Antibody substitutions at a helical site on acylphosphatase

An arginine projecting from a helix of acylphosphatase, a target from Pseudomonadota, marked the site where this antibody Fv sat. In the starting model, VH loops met it with a salt bridge and backbone hydrogen bonds, while VL lay against nearby helix and loop residues. Every structure and binding outcome described here was predicted by computation, not measured.

Target sequence: MTGVYRFRVRGRVQGVGFRQATQRRASQLGLDGWVRNLADGSVEGLAAGAPAALERLRQWLQHGPPTAWVDALDWQADAEPVEAGAGYQVRR

Starting design: VH: EVQLVQSGAEVKKPGSSVKVSCKASGGTFSDDDFSWVRQAPGQGLEWMGVIDPGDGGTDYAQKFQGRVTITADESTSTAYMELSSLRSEDTAVYYCARQTLNRYSGAFAYWGQGTLVTVSS VL: NFMLTQPHSVSESPGKTVTISCTRSSGSIGDVKVQWYQQRPGSAPTTVIYRNNQLASGVPDRFSGSIDSSSNSASLTISGLKTEDEADYYCQSLDVRTFDEVFGGGTKLTVL

Modelled complex:
């Protein structure tokens, strides 16, 4: 059973290793997708995989790495296709 | 080439502590996770905990919570594991193992040679 | 944490095929990816399979990994068995609830 979620994180989340930490956690959880910086200072991404792994990533994103400060997390089901097995990438 | 080289064998008395080092070469030290896994004589592999040197975050197996401390020194590319209040059942080979983002994602891609710690009276 | 159960030992003749099972006790084997390690006597483990079925660099393609959701298990299969394959084999996966890494109990493969 596979879910797909889009997320957006606001706060002090750029320039603090957030994307790399997200890639590391998502990869550890076996999730596929991507994460990127947005021009407004937020971080956006997509994650696909098992529901248990997705929920764990959602919980982690509420805080991010210790160098970050998360003010808000938006987490929504999404229909965007994600290639299974492609891994989790930092994107432009 | 990525390598992990551990400190030498140690003999310890019960109640003491041991600190094992794991020097990494190759790759980017702060990009990877470093775990410690032990193996008692004739037994299987047992995960003890992990450190992310990039942010200093640690996570320990419940069995070792309160007795194990895992640290990293980025300037020397070295991870450390300290186990306190040693008992005879802590006699084991202690391995460091490295997880990378770009190779064998999800696996312990590289292992140190192991460090035998013997706890005897 | 869940447990990963492996047979204690398996044996088979050179040239034959062996399969080593890894059964997960609770939750789904599909929750995260399964890895396999080879450990020869006196040596550190090395990765042979990662992410269920991907070969590590330098591992012969006679090694393969698979998942069976109906039996809640992973399997390592070695075809064309060689004496150099004699080793202990461990499966491993992550418990997403605790972030603990879980190893199977290990399987001693003997090539007779």
């Amino acid at each position: 059973m596979t879910g797909v979620y889009r997320f957006r994180v606001r706060g002090r989340v750029q320039g603090v290793g957030f994307r790399q930490a997200t890639q590391r956690r998502a990869s550890q959880l076996g999730l596929d997708g991507w994460v990127r910086n947005l021009a407004d200072g937020s971080v956006e991404g997509l994650a696909a995989g098992a529901p248990a792994a997705l929920e764990r990533l959602r919980q982690w994103l509420q805080h991010g790495p210790p160098t970050a400060w998360v003010d808000a997390l938006d987490w929504q089901a999404d229909a965007e296709p994600v290639e299974a097995g492609a891994g989790y990438q930092v994107r432009r | 080439e990525v390598q992990l080289v551990q400190s030498g064998a140690e003999v310890k008395k019960p109640g003491s502590s041991v600190k094992v080092s794991c020097k990494a070469s190759g790759g980017t030290f702060s990009d990877d996770d470093f775990s410690w896994v032990r193996q008692a004589p004739g037994q299987g592999l047992e995960w003890m905990g992990v450190i992310d040197p990039g942010d200093g975050g640690t996570d320990y197996a419940q069995k070792f919570q309160g007795r194990v401390t895992i640290t990293a020194d980025e300037s020397t590319s070295t991870a450390y594991m300290e186990l306190s209040s040693l008992r005879s059942e802590d006699t084991a080979v202690y391995y460091c193992a490295r997880q990378t983002l770009n190779r064998y994602s999800g696996a312990f891609a590289y292992w140190g040679q192991g460090t035998l710690v013997t706890v005897s009276s | 944490n869940f447990m990963l159960t492996q047979p204690h030992s398996v044996s088979e003749s050179p040239g034959k095929t062996v399969t080593i099972s890894c059964t997960r006790s609770s939750g789904s084997i599909g929750d995260v990816k399964v890895q396999w390690y080879q450990q020869r006597p006196g040596s550190a483990p090395t990765t042979v399979i990662y992410r269920n079925n991907q070969l590590a660099s330098g591992v012969p393609d006679r090694f393969s990994g698979s998942i069976d959701s109906s039996s809640n298990s992973a399997s390592l299969t070695i075809s064309g068995l060689k004496t150099e394959d004699e080793a202990d084999y461990y499966c491993q996966s992550l418990d997403v609830r605790t972030f603990d890494e879980v190893f199977g109990g290990g399987t001693k493969l003997t090539v007779l």

Numbering is sequential along each chain, and binder residues are labelled VH or VL. The arginine was target R24.

The first mutant combined G to W at VL position 30, in CDR-L1, with R to H at VL position 51, in CDR-L2. The glycine had grazed target A50, and the arginine had formed a salt bridge with target D32. The pair ranked far worse than the starting design, which remained the parent sequence. No reliable pose emerged. Either the lost charge pairing or the bulky tryptophan could have been responsible.

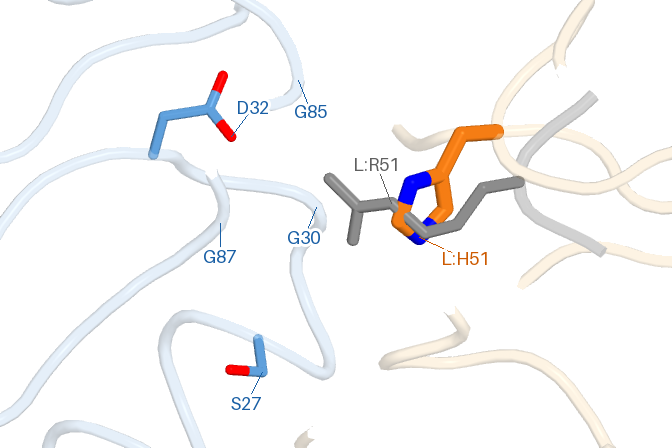
R to H at VL position 51 near target S27, G30, D32 and G85, with the old side chain gray, the new one orange and target residues blue. Each close-up shows one of several predicted models, with close polar atoms joined by dashes; the discussion ignores those that don't recur across predictions.

Next came F to H at VL position 99, where the CDR-L3 phenylalanine had rested against target L29 and R56. This mutant scored far below the parent sequence and could not be placed with confidence. A smaller, more polar ring was probably a poor partner for the leucine and the arginine's hydrocarbon stem.

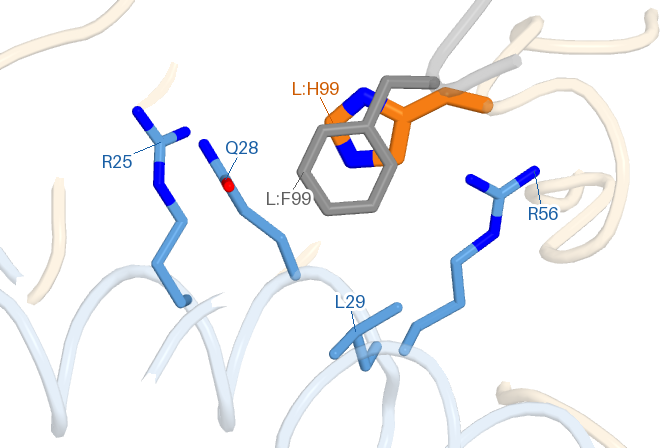
F to H at VL position 99, with target R25, Q28, L29 and R56.

In CDR-H1, D to W at VH position 32 replaced an aspartate that had no consistent target contact. The substitution was predicted to destabilize the complex greatly, and it left the pose uncertain. Direct contacts did not explain this, though a large indole may have distorted the loop beside target R24.

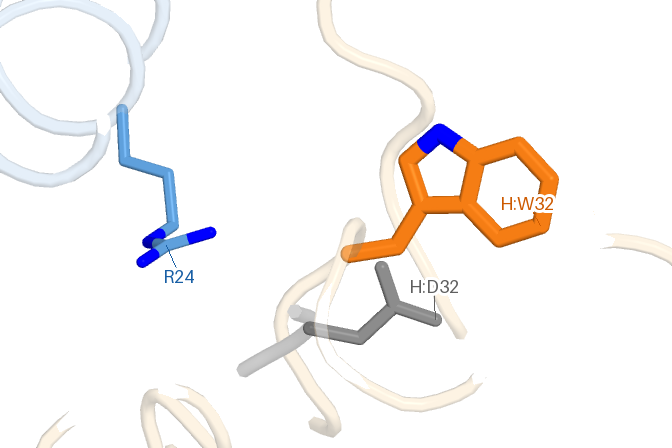
D to W at VH position 32, with target R24.

The substitution L to R at VL position 94 altered a CDR-L3 leucine lying against target Q28. It ranked far worse, with no dependable model of the complex. A long, charged side chain may have fitted badly against a helix that already carried target R24 and R25.

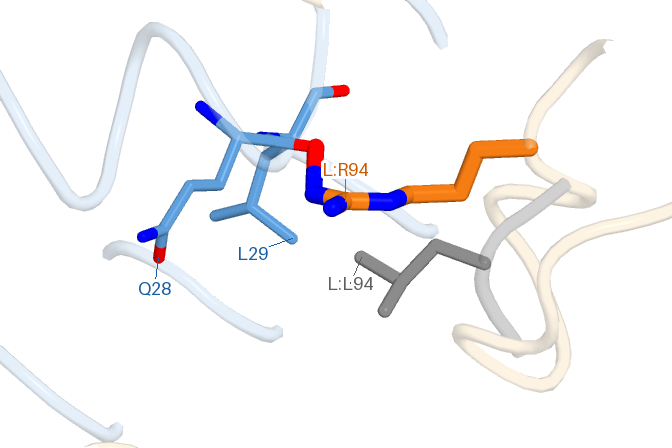
L to R at VL position 94, with target Q28 and L29.

Another mutant paired F to E at VL position 99 with E to H at VL position 101. The phenylalanine had contacted target L29 and R56, while the glutamate had only brushed target Q28. The result scored about level with the parent sequence and was not kept. The antibody took a different pose in which neither new residue held a steady contact, so the tie did not show that glutamate could replace phenylalanine in the original arrangement.

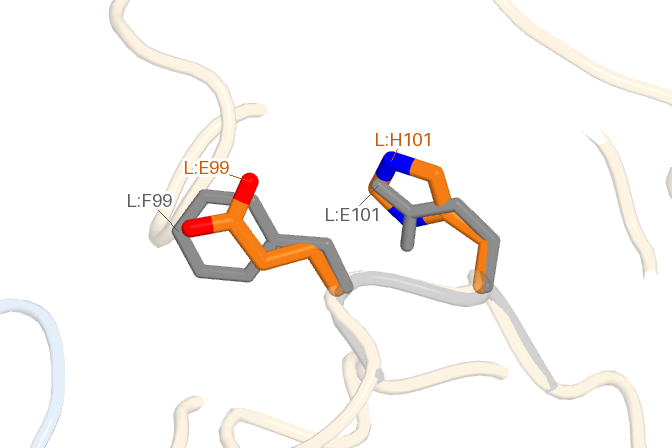
F to E at VL position 99 and E to H at VL position 101, with the old binder laid onto the new pose.

With V to I at VL position 96, the change fell on a CDR-L3 valine that touched target L29 and A52 and made a backbone hydrogen bond to target R56. This was predicted to stabilize the complex, and the mutant became the parent sequence. Isoleucine kept those interactions and also packed against R56, suggesting that its extra carbon filled spare room between the target helices.

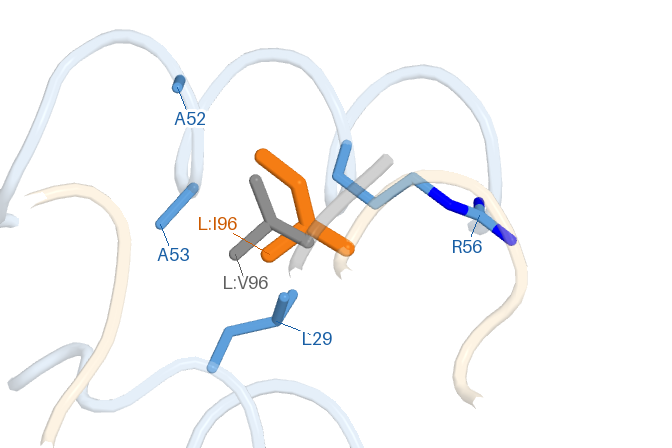
V to I at VL position 96, with target L29, A52, A53 and R56.

Then I to G at VL position 96 removed the side chain lying against target L29, A52 and R56. The mutant scored far below the new parent sequence and gave no trustworthy pose. Glycine presumably gave up the nonpolar packing and may also have loosened the loop.

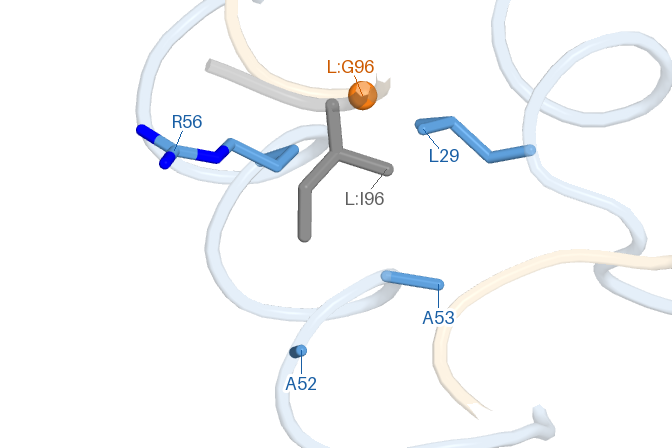
I to G at VL position 96, with target L29, A52, A53 and R56.

In CDR-H2, D to F at VH position 55 replaced an aspartate that skimmed target P65 and P66. It ranked better and was carried forward. The phenylalanine settled against target G17. A loop glycine leaves its backbone accessible, which plausibly suited a flat ring better than the prolines had suited a carboxylate.

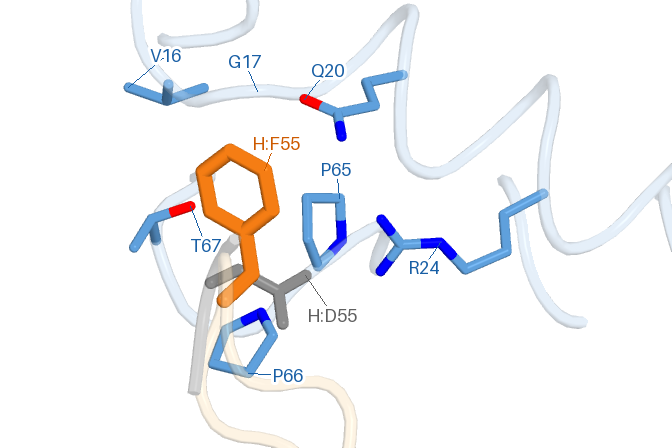
D to F at VH position 55, with target G17, Q20, R24, P65 and P66.

The following mutant carried F to R at VL position 99, whose ring by then touched target R25, Q28, L29 and R56. A large destabilization of the complex was predicted, and the pose was unresolved. The likely cost was trading nonpolar packing for a positive charge among target arginines.

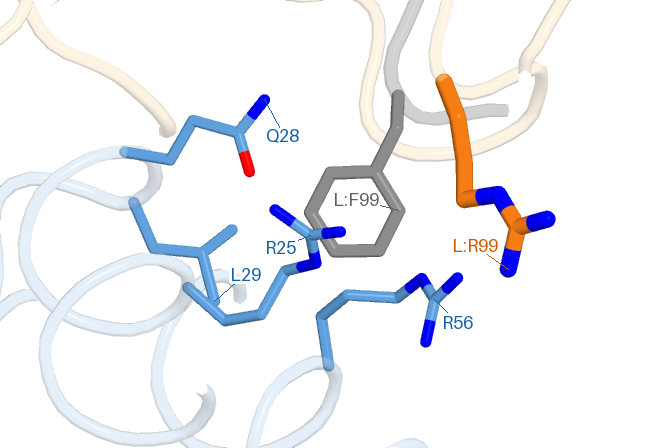
F to R at VL position 99, laid onto the parent's pose, with target R25, Q28, L29 and R56.

Nearby, R to Y at VL position 97 changed a residue in only glancing contact with target R56. The ranking hardly moved, and the parent sequence stayed. Tyrosine made similarly marginal contact with R56, while VL F99 lost its packing against target Q28.

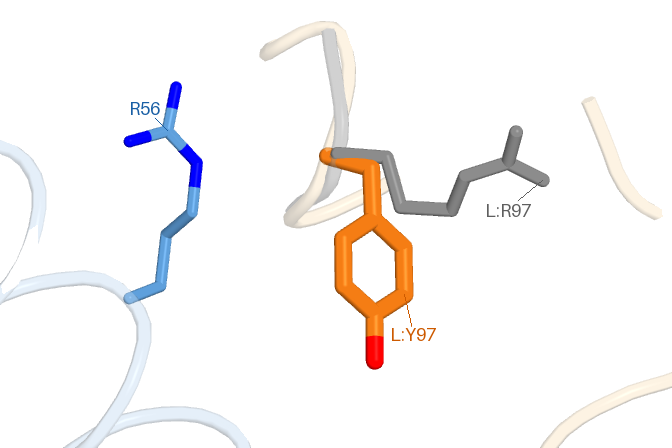
R to Y at VL position 97, with target R56.

In CDR-L1, V to I at VL position 32 enlarged a side chain resting on target L29. This mutant scored about the same as the parent sequence and was set aside. Isoleucine still met L29, but packing was lost between VH D33 and target R24 and between VL K33 and target G30. Extra bulk here apparently offered no net benefit.

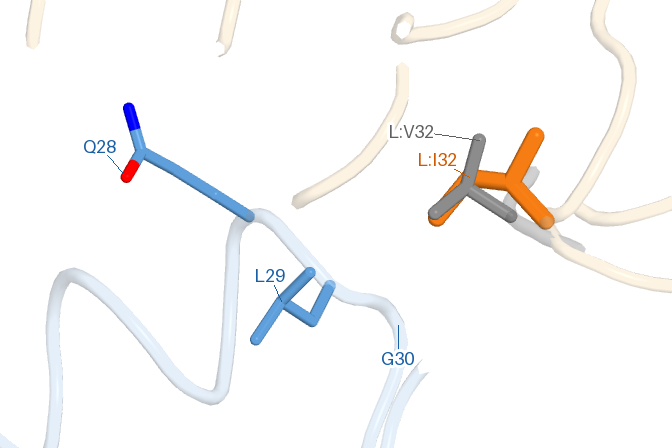
V to I at VL position 32, with target Q28, L29 and G30.

The same loop then received V to T at VL position 32 and K to L at VL position 33, where the old residues had contacted target L29 and G30, respectively. Together they scored above the parent sequence, and both were adopted. Threonine only brushed L29, leucine kept the contact with G30, and VH L101 no longer lay against target Q23. Leucine may have covered the glycine without the cost of partly burying a charge, but neither substitution was tested alone.

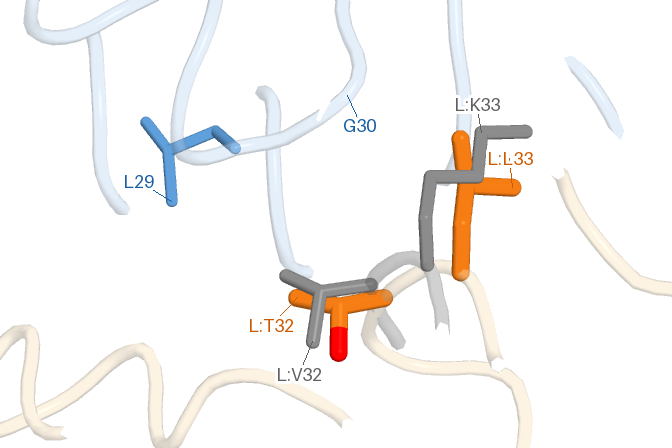
V to T at VL position 32 and K to L at VL position 33, with target L29 and G30.

One mutant joined S to P at VH position 105, in CDR-H3, with R to Y at VL position 97. The serine had hydrogen bonded to the backbone of target S27, and the arginine by then made a backbone hydrogen bond to target R56. The combination ranked worse. Proline held no steady contact and tyrosine scarcely reached R56, although VH S30 gained a backbone hydrogen bond to target R24 and VH L101 regained target Q23. Either lost hydrogen bond could have mattered.

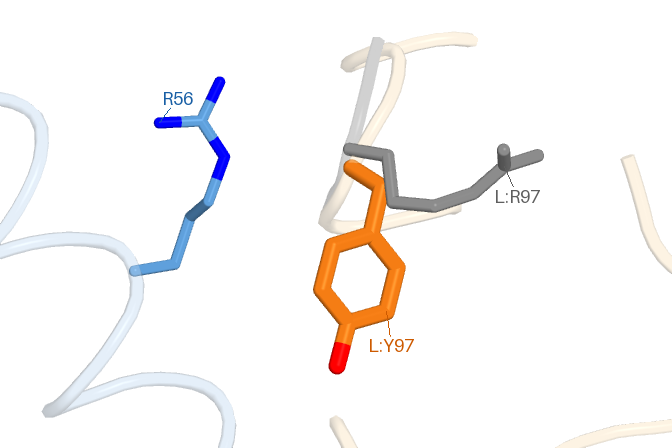
R to Y at VL position 97, shown with target R56.

The substitution D to I at VH position 59 replaced a CDR-H2 aspartate that formed salt bridges with target R24 and R25. It was predicted to destabilize the complex severely. Isoleucine found no lasting contact, and VL L94 lost target L29. New contacts from VH D31 to target R24, VH F55 to target A21 and VH L101 to target Q23 did not compensate, which suggested that the adjacent arginines needed an acidic partner here.

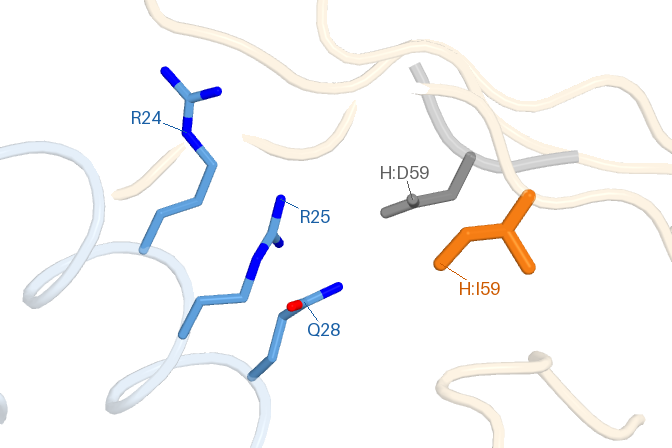
D to I at VH position 59, with target R24, R25 and Q28.

R to Y at VL position 97 was also tried alone in this parent sequence, where the arginine had its backbone hydrogen bond to target R56. The mutant ranked about equal and was not retained. Tyrosine preserved the bond and added packing against R56. By inference, the earlier double mutant had suffered from the proline at VH position 105, alone or in combination with the tyrosine.

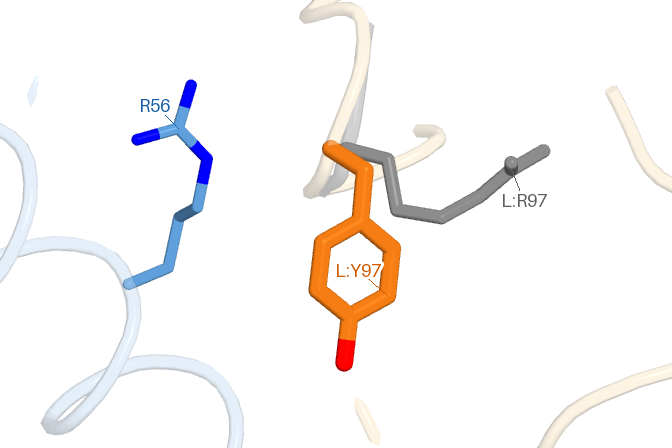
R to Y at VL position 97, beside target R56.

The best design overall carried D to F at VH position 55, V to T at VL position 32, K to L at VL position 33 and V to I at VL position 96. It ranked far better than the start, with a confidently predicted interface.

Final design: VH: EVQLVQSGAEVKKPGSSVKVSCKASGGTFSDDDFSWVRQAPGQGLEWMGVIDPGFGGTDYAQKFQGRVTITADESTSTAYMELSSLRSEDTAVYYCARQTLNRYSGAFAYWGQGTLVTVSS VL: NFMLTQPHSVSESPGKTVTISCTRSSGSIGDTLVQWYQQRPGSAPTTVIYRNNQLASGVPDRFSGSIDSSSNSASLTISGLKTEDEADYYCQSLDIRTFDEVFGGGTKLTVL

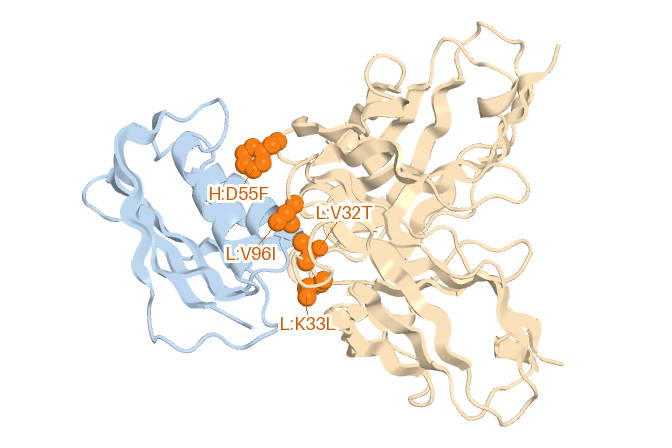
The whole final complex, with the target pale blue, the binder pale orange and side chains that differ from the start as orange spheres.

The predictions favored acidic side chains around target R24 and R25, with VH D33 and D52 pairing with R24 and VH D59 bridging both. Around target L29 and R56, they favored substantial nonpolar side chains, supplied by VL L94, I96 and F99. An aromatic ring at VH position 55 suited target G17 and Q20. Support was less direct for VH S105 bonding to target S27, VL R51 pairing with target D32, and VL T32 with L33 near target L29 and G30, because it came from double mutants. VL position 97 accepted arginine or tyrosine. For this pose, the predictions argued against arginine at VL position 94 or 99, histidine at VL position 99, glycine at VL position 96, tryptophan at VH position 32, and giving up the acid at VH position 59.